Reviewing a nanobody interface on Gamma-glutamylcyclotransferase, one candidate at a time

The target is Gamma-glutamylcyclotransferase from Alphaproteobacteria, possibly shown here as a single domain: MSGAEQFLFACGSFQKEAVQERVFGHRLSGKPDALVGYRREPFVQPSTDASERVDGMVFRVTDADLAAADAYEPPNYRRSVVKTASGVLAWVYLRQI

The binder is a nanobody of 126 residues, and work began from this sequence: QVQLVESGGGLVQAGGSLRLSCAASGNLSDVNLVGWYRQTPGSQRELVATIILNRLKDAGNTNYVDSVKGRFTISGDNAKNTVYLQMSSLKPEDTAVYYCNLLNIGFGYDTVYDYWGQGTQVTVSS

This is the structural model for those sequences.
């Protein structure tokens, strides 16, 4: 029995190995990627300019990793699935209005 | 500017218990990732246990290295800005200097500030 392979897009503190160790208990395996049609400031969100992008990393994660990320993120953030610039379906934490 | 003060180390017989404390003071953000590390002479510091102190939520996430699971328990008290490591069933191989490390997570979750305590010696005699 194996869990489905899952991915997490991050452009903030999850990119730091020291943070990964503390939040997940291990380092994550990741590759550079981006969210096209998103802007980073003042927080990551869809952009009215479809050519804007947010650069970051896509990490391979487990369900346990996602539970740990849920516990870490602020209470006004929820994760949603997005398709990255490279075509990967990945979770991203987005601020809720 | 955060300061960390460890306490609770000492000499204990194998099978005994100790409780380490790491008290944090200064300008703490709402989210701090706290870890206990240990180091023997000639080796790098190794992670022992971690806890997330999050003032915005009630529950913290904890992780342990395999060699201490079931014997060590990390816990936190947000009101006192203090993290504890309860060590039970101590073995001679647990002998080390134990360091508290705090990662202060800045607003926006982009900035991480790293702070270390001075360490406290734990010696487990056989």
């Amino acid at each position: 029995m194996s869990g489905a392979e899952q991915f997490l897009f991050a452009c903030g503190s999850f990119q730091k190995e020291a943070v990964q160790e503390r939040v997940f208990g291990h380092r994550l395996s990741g590759k550079p990627d981006a969210l096209v049609g998103y802007r980073r400031e003042p927080f990551v969100q869809p952009s009215t300019d479809a050519s804007e992008r947010v650069d970051g990393m896509v990490f391979r994660v487990t369900d346990a990793d996602l539970a740990a990320a849920d516990a870490y993120e602020p209470p006004n953030y929820r994760r949603s699935v997005v398709k990255t610039a490279s075509g990967v379906l990945a979770w991203v934490y987005l601020r809720q209005i | 500017q955060v300061q960390l003060v460890e306490s609770g180390g000492g000499l204990v017989q194998a099978g005994g218990s100790l409780r380490l404390s790491c008290a944090a003071s200064g300008n703490l953000s709402d989210v701090n990732l706290v870890g206990w590390y240990r180091q023997t002479p000639g080796s790098q510091r190794e992670l022992v246990a971690t806890i997330i102190l999050n003032r915005l939520k009630d529950a913290g996430n904890t992780n342990y290295v395999d060699s201490v699971k079931g014997r060590f328990t990390i816990s936190g008290d947000n009101a006192k800005n203090t993290v504890y490591l309860q060590m039970s069933s101590l073995k001679p191989e647990d002998t080390a200097v134990y360091y508290c490390n705090l990662l202060n997570i800045g607003f926006g979750y982009d900035t991480v500030y790293d702070y270390w305590g001075q360490g406290t010696q734990v010696t487990v005699s056989s």

Both chains are numbered sequentially from the first residue shown, so the nanobody positions do not follow a standard antibody scheme. Enzymes of this family release 5-oxoproline from gamma-glutamyl compounds.

The site was built mainly from two helical stretches of the target, one running through A18, V19, E21, R22, V23 and F24, the other through A67, A68, D70, A71 and Y72. Loops framed them: G12 and K16 on one side, R40 and E41 on another, and E73, P74 and P75 just after the second helix. The surface was therefore mixed, with greasy patches around V19, V23 and Y72, a positive charge at R22, and a second charged spot at R40 and E41.

In the starting model, all three binder loops took part. L33 in CDR1 and I52 in CDR2 lay against the helices, K57 in CDR2 reached the backbone of D70, A71 and E73, and L103, Y109, D110 and V112 in CDR3 covered the rest. Framework residues Y37 and N63 added hydrogen bonds around R22.

Everything reported here is computed: each verdict comes from scoring a predicted structure, not from a laboratory assay, and whether any of these designs really binds is unknown. Each candidate was compared with the reference, meaning the best design up to that point.

The first candidate combined T50N, I52L and Y109H. In the starting design, the T50 side chain hydrogen-bonded to the backbone of target R22, and I52 packed on V23 and Y72. Y109 paired with S13 through its backbone while its ring lay against Y72 and P74. The combination was likely, relative to the reference, detrimental to binding the target. The model gave no reliable placement for it, so the new contacts cannot be read. One plausible reason is that histidine, smaller and more polar than tyrosine, covered Y72 and P74 less well, but three swaps came together and the blame cannot be divided. The starting design remained the reference.

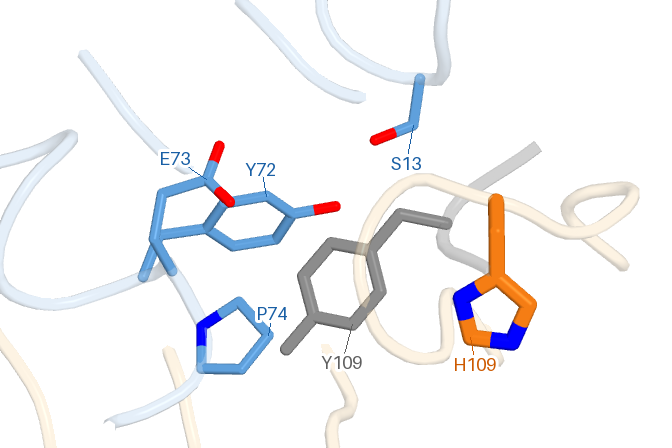
Y109H laid onto the earlier pose, with the old side chain in gray, the new one in orange, and target residues S13, Y72, E73 and P74 in blue. In every panel, a dashed line is a polar contact in that particular model; the description keeps to bonds found in a majority of the models.

Next came G35R, L103D and V112M. G35 in CDR1 made only marginal contact with target R22, L103 packed on A18 and R22, and V112 packed on K16 and V19. Variant G35R, L103D, V112M on the binder; predicted affinity decreased relative to the reference. Again the modelled pose was too uncertain to interpret. Charge offers a likely explanation, since G35R set a positive side chain near the positive R22, though the other two swaps may have contributed. The reference did not change.

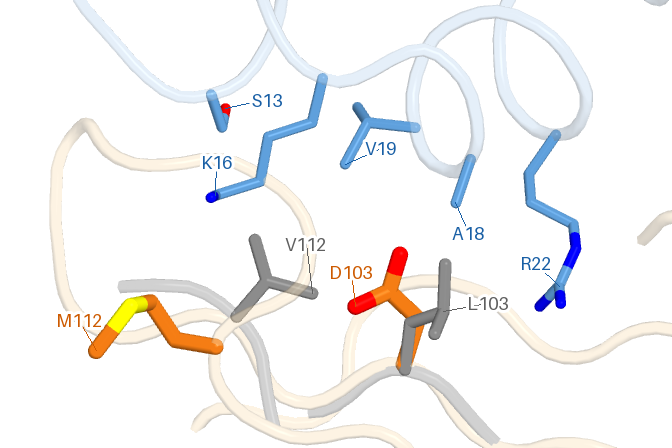
L103D and V112M laid onto the earlier pose, near target residues S13, K16, A18, V19 and R22.

The third candidate carried L33F, I52P and Y109N. L33 packed on V19, R22 and Y72 of the target and made a backbone hydrogen bond to R22; I52 and Y109 had the roles already described. L33F, I52P, Y109N and its predicted consequence for complex formation with the target: a loss. No dependable contacts came out of the model. Asparagine is small and polar, so it probably could not replace the tyrosine ring over Y72 and P74, but the swaps at 33 and 52 were not separated from it. The starting design was kept.

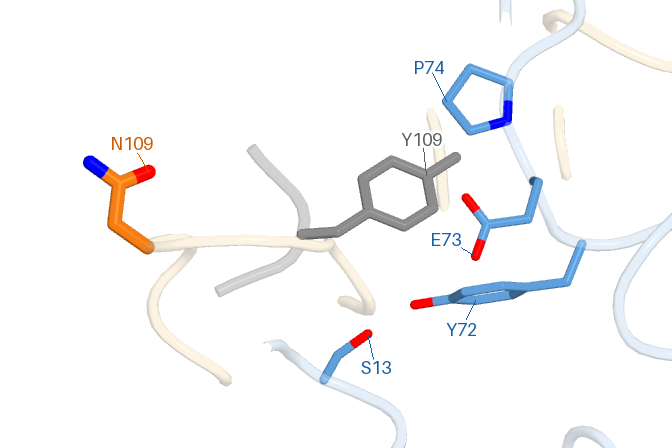
Y109N laid onto the earlier pose, with target residues S13, Y72, E73 and P74.

L56N and Y109I were then tried as a pair. L56, in CDR2, packed on target P75, and Y109 still held its place by S13, Y72 and P74. The L56N, Y109I substitution was predicted to reduce affinity for the target. The complex was not placed with confidence. Both swaps plausibly weakened cover over the prolines, one by adding polarity beside P75 and the other by removing an aromatic ring near P74. Neither was carried forward.

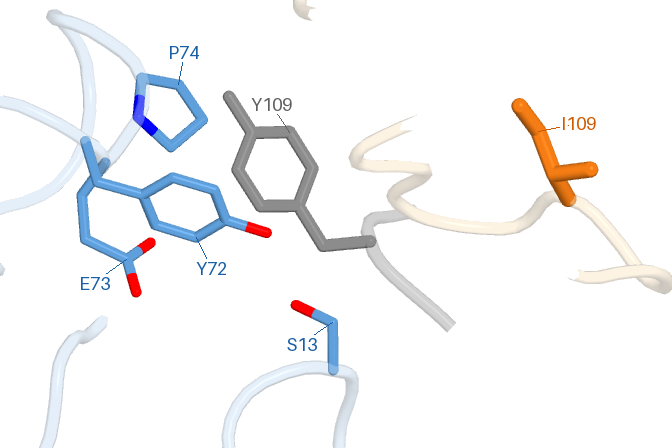
Y109I laid onto the earlier pose, with target residues S13, Y72, E73 and P74.

Another candidate joined N54S, Y109F and Y113D. N54 in CDR2 only grazed A71 and Y72 of the target, Y113 in CDR3 had no lasting contact, and Y109 was the busy residue of the three. The N54S, Y109F, Y113D change was predicted to hurt binding. The pose was unreliable, and the old contacts do not settle the cause: phenylalanine keeps the aromatic ring, so loss of the ring cannot be the explanation here. The reference stood.

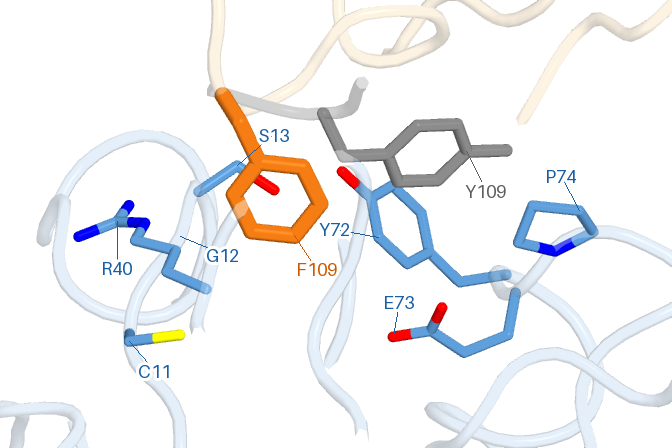
Y109F laid onto the earlier pose, with target residues C11, G12, S13, R40, Y72, E73 and P74.

G35S and L103I followed. G35 sat at the edge of contact with target R22, while L103 packed on A18 and R22. Following G35S, L103I, predicted binding to the target was reduced. The model did not commit to a pose. Isoleucine is as greasy as leucine but branched differently, so a poorer fit against A18 and R22 is possible; the added serine could equally be involved. Both swaps were dropped.

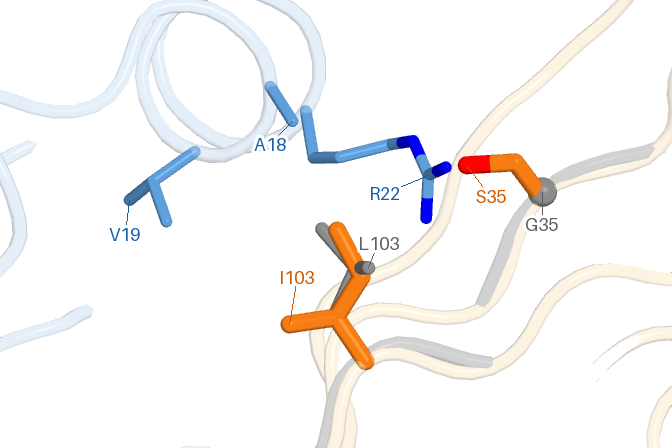
L103I and G35S laid onto the earlier pose, with target residues A18, V19 and R22.

The next candidate held L33S and I105V. L33 packed on target residues V19, R22 and Y72, and I105 in CDR3 made slight contact with V19 and Y72. The pair was likely, relative to the reference, detrimental to binding the target. No trustworthy new contacts were available. Serine is small and polar, a likely poor substitute for leucine on this greasy patch, although I105V also trimmed a side chain nearby. The starting design stayed in place.

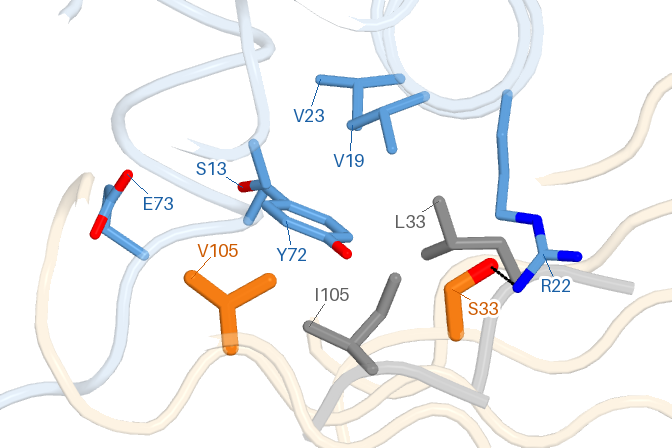
L33S and I105V, with target residues S13, V19, R22, V23, Y72 and E73.

T50Q, I105W and Y109L were tested together. T50 contacted target R22 by packing and by a side-chain hydrogen bond to its backbone, I105 touched V19 and Y72 lightly, and Y109 packed on Y72 and P74. Variant T50Q, I105W, Y109L on the binder; predicted affinity decreased relative to the reference. The model could not settle the complex. Size is the likeliest concern, because glutamine and tryptophan are both bulkier than the residues they replaced, but Y109L altered the site as well. The reference was unchanged.

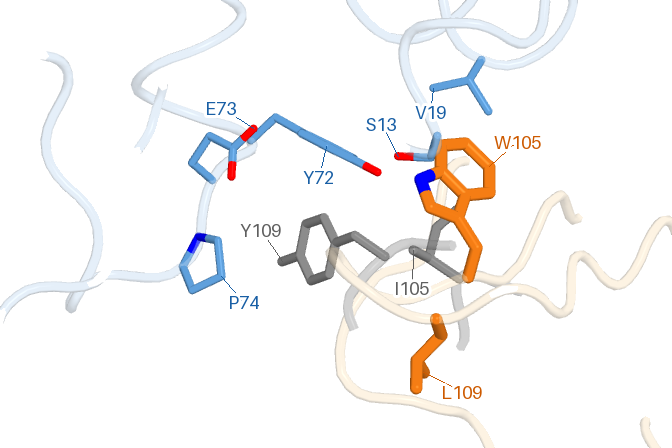
Y109L and I105W laid onto the earlier pose, with target residues S13, V19, Y72, E73 and P74.

D110R and D114E changed two acidic positions in CDR3. D110 formed a salt bridge with target R40, whereas D114 had no steady partner. D110R, D114E and its predicted consequence for complex formation with the target: a gain. In the new model R110 formed a salt bridge with E41, despite lying close to the like-charged R40, and E114 formed one with R22. Elsewhere, N54 gained a hydrogen bond to the backbone of A71, I105 now packed on Y72, and K57 lost its bond to the A71 backbone. The likely benefit was an additional charge pair, though the two swaps were not tested apart. R110 and E114 were carried into the new reference.

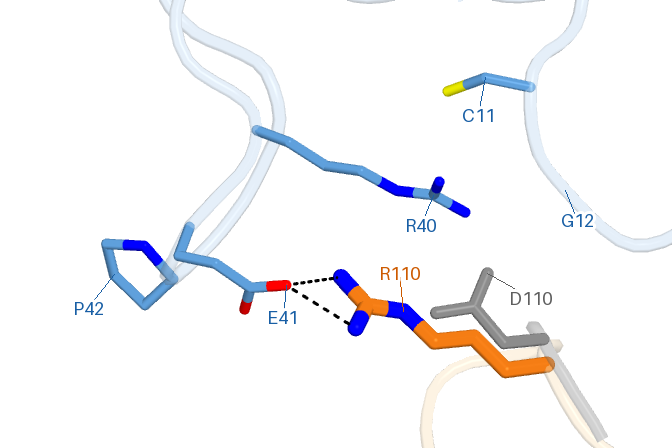
D110R beside target residues C11, G12, R40, E41 and P42.

From that reference, L33V, I52T and F107Y were introduced. L33 now packed on V19, R22, V23 and Y72 of the target, I52 on V23, A71 and Y72, and F107 in CDR3 touched nothing consistently. The L33V, I52T, F107Y substitution was predicted to reduce affinity for the target by a large margin. The pose was not credible enough to describe. Valine and threonine are both smaller than the residues they replaced, and threonine is more polar, so weaker greasy packing is a fair inference. None of the three was kept.

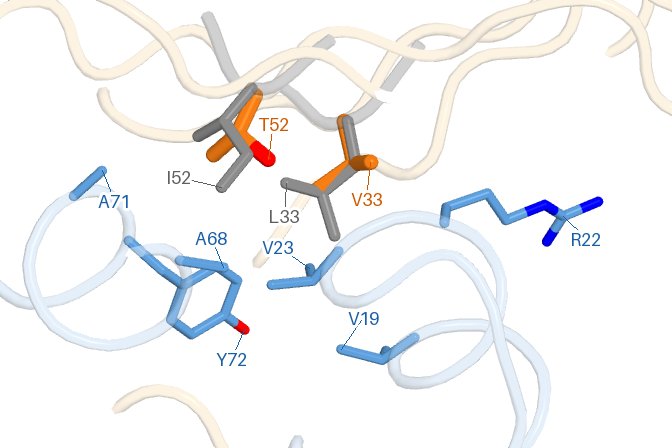
L33V and I52T, with target residues V19, R22, V23, A68, A71 and Y72.

L33E, V34E and K57R came next. L33 packed on the V19, R22, V23 and Y72 patch, V34 only brushed target R22, and K57 packed on P75 while its side chain hydrogen-bonded to the backbone of D70 and E73. The L33E, V34E, K57R change was predicted to hurt binding severely. The new arrangement was not resolved. Although R22 is positive, E33 would also have placed a charge among V19, V23 and Y72, which probably cost more than it returned. The reference remained as before.

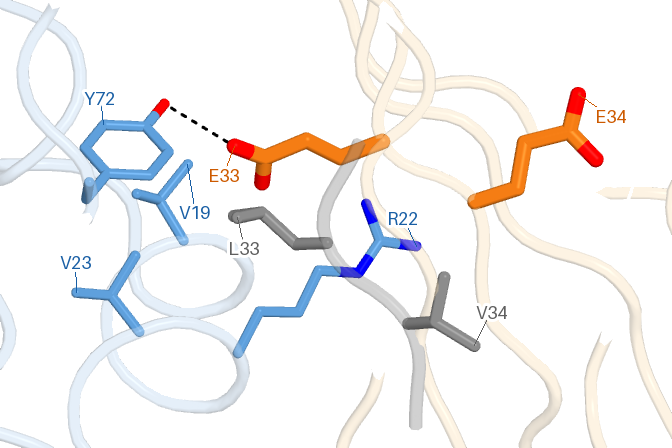
L33E and V34E, with target residues V19, R22, V23 and Y72.

A quieter set followed: I52L, A59V and L103I. I52 packed on V23, A71 and Y72 of the target, L103 on A18, V19 and R22, and A59 in CDR2 had no steady contact. Following I52L, A59V, L103I, predicted binding to the target was greatly reduced. The model again failed to fix a pose. All three swaps stayed nonpolar, so loss of greasiness is not the answer; altered side-chain shape is a possible one. All were discarded.

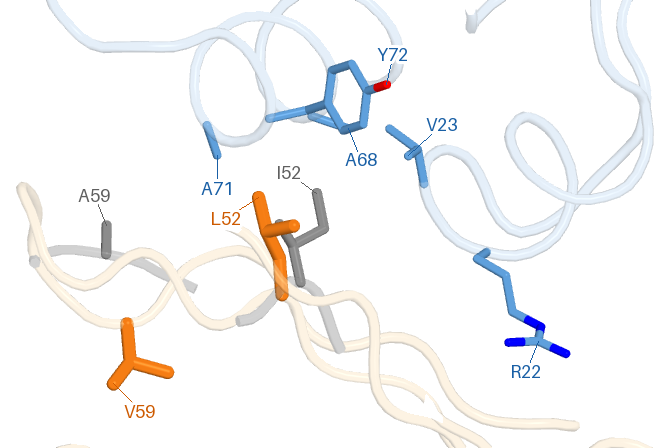
I52L and A59V, with target residues R22, V23, A68, A71 and Y72.

L33I, I52M and L56K were then combined. L33 and I52 covered the two helices of the target as before, and L56 packed on P75. The combination was likely, relative to the reference, strongly detrimental to binding the target. Its contacts could not be assigned. Lysine brings a charge to a spot where leucine had rested on a proline, which may have hurt, but the reshaped side chains at 33 and 52 are equally open to suspicion. The reference held.

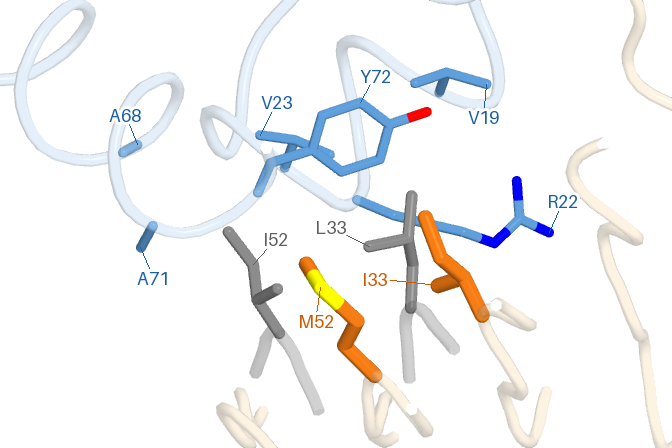
L33I and I52M, with target residues V19, R22, V23, A68, A71 and Y72.

L33P, L56A and F107Y formed the next candidate. L33 packed on V19, R22, V23 and Y72 of the target, L56 on P75, and F107 on nothing steady. Variant L33P, L56A, F107Y on the binder; predicted affinity increased greatly relative to the reference. P33 still packed on R22, V23 and Y72 but no longer on V19, A56 kept its contact with P75, and Y107 remained without a steady partner. The contacts alone do not explain so large a gain; proline's stiffness may have helped hold CDR1 in shape, which is only an inference. P33, A56 and Y107 joined R110 and E114 in the reference.

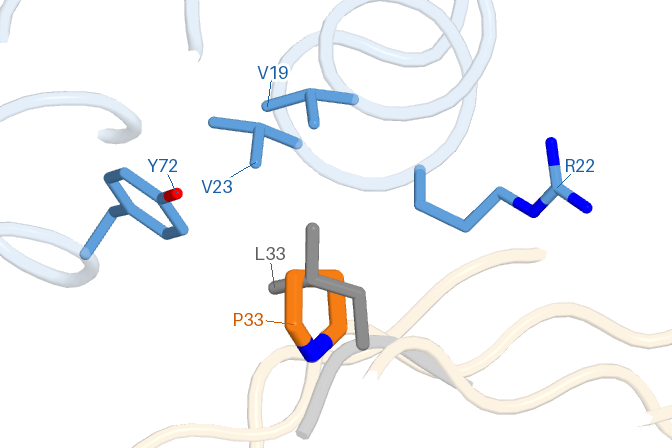
L33P, with target residues V19, R22, V23 and Y72.

P33V, I52T and R110D were tried on this background. P33 packed on R22, V23 and Y72 of the target, and I52 on V23 and Y72. R110 packed on R40, hydrogen-bonded to its backbone and paired with E41. P33V, I52T, R110D and its predicted consequence for complex formation with the target: a heavy loss. This time the contacts could be read. V33 touched the same three residues, T52 kept only Y72, and D110 traded the E41 salt bridge for one with R40. N54 and N63 gained hydrogen bonds to the backbone of E73 and R22, while Y37 lost its bond to E21 and L47 its packing on G25. Weaker cover of V23 by the smaller, more polar threonine is one likely contributor among several. The reference kept P33, I52 and R110.

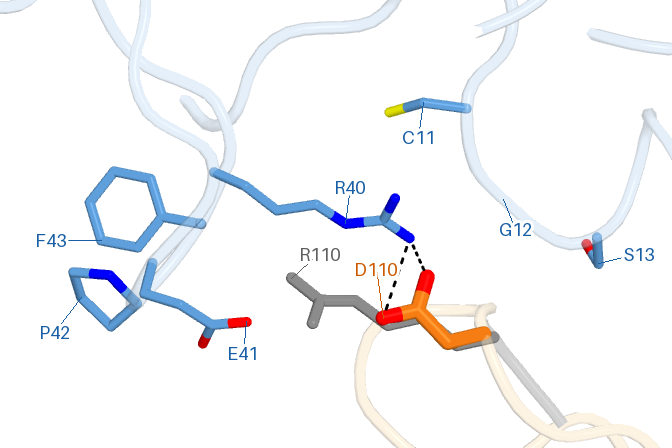
R110D, with target residues C11, G12, S13, R40, E41, P42 and F43.

S29G, V34T and G108D touched positions with little direct role. S29 in CDR1 and G108 in CDR3 had no steady contact with the target, and V34 only skimmed R22. The S29G, V34T, G108D substitution was predicted to enhance affinity for the target. Nothing changed in the contacts at these three positions, so they do not explain the gain, and the swaps were not separated. G29, T34 and D108 were added to the reference.

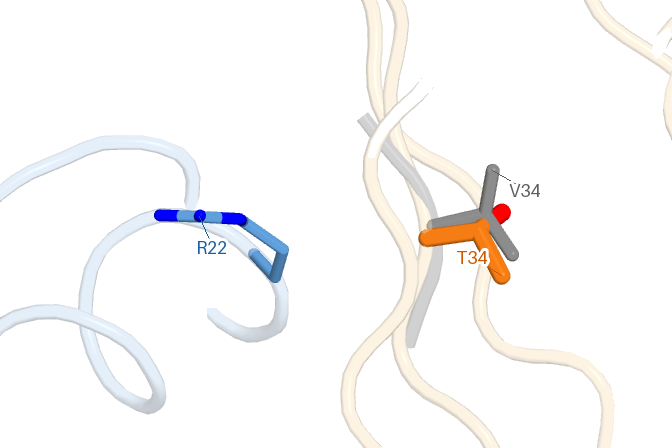
V34T, with target residue R22.

I52V, L103R and Y109L were tried on that design. I52 packed on V23, A71 and Y72 of the target, L103 on A18, V19 and R22, and Y109 on Y72 and P74 alongside its backbone pairing with S13. The I52V, L103R, Y109L change was predicted to hurt binding badly. The model offered no firm pose. L103R set a positive charge where leucine had packed beside the positive R22, a likely source of repulsion, though the other two swaps also altered contact residues. The reference was retained.

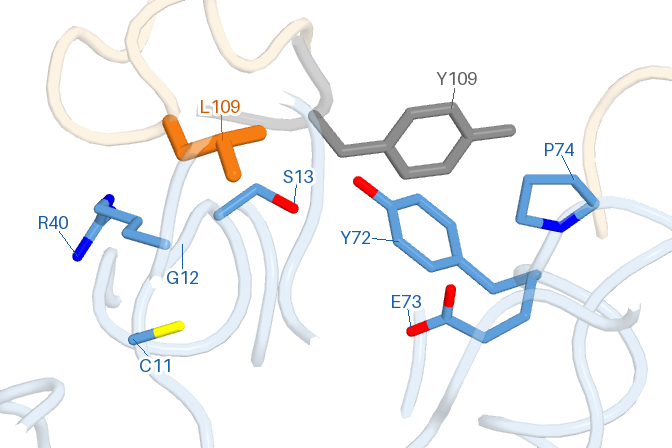
Y109L laid onto the earlier pose, with target residues C11, G12, S13, R40, Y72, E73 and P74.

The best design overall was therefore the S29G, V34T, G108D candidate, which also carried L33P, L56A, F107Y, D110R and D114E, and was predicted to be far better than the start: QVQLVESGGGLVQAGGSLRLSCAASGNLGDVNPTGWYRQTPGSQRELVATIILNRAKDAGNTNYVDSVKGRFTISGDNAKNTVYLQMSSLKPEDTAVYYCNLLNIGYDYRTVYEYWGQGTQVTVSS

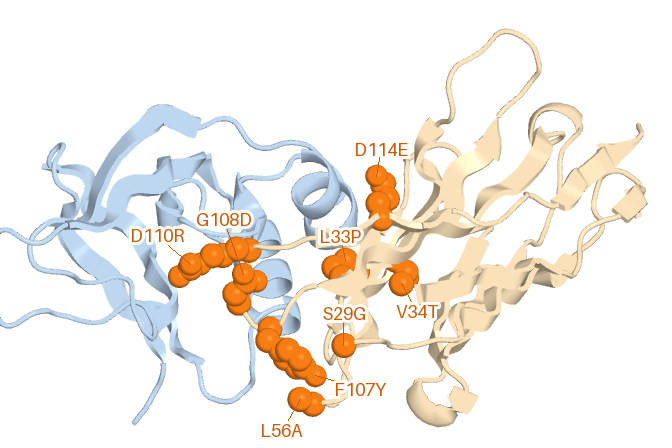
The whole complex, with the target in pale blue, the binder in pale orange, and side chains that differ from the start as orange spheres.

For this target, the predictions favor a compact, greasy center with charges placed around it. Binder position 52 sat against V23, A71 and Y72, and isoleucine was never bettered there: leucine, methionine, valine, threonine and proline all appeared in losing combinations. Position 103 favored leucine against A18, V19 and R22, with aspartate, arginine and isoleucine all in weaker candidates. Position 109 favored tyrosine beside S13, Y72 and P74; even phenylalanine came with a loss, though always in company with other swaps.

Position 33 favored proline, although its gain arrived with L56A and F107Y. F107Y also appeared in a losing set, so it was not enough by itself. Position 56 tolerated a small alanine on P75, while asparagine and lysine there accompanied losses. At the rim, the predictions favor arginine at 110 to meet E41 and glutamate at 114 to meet R22, and keeping K57 for the backbone of D70 and E73. What to avoid is charge in the greasy center, added positive charge beside R22, and casual reshaping of 52, 103 or 109. No swap was tested alone, so these remain leanings rather than rules.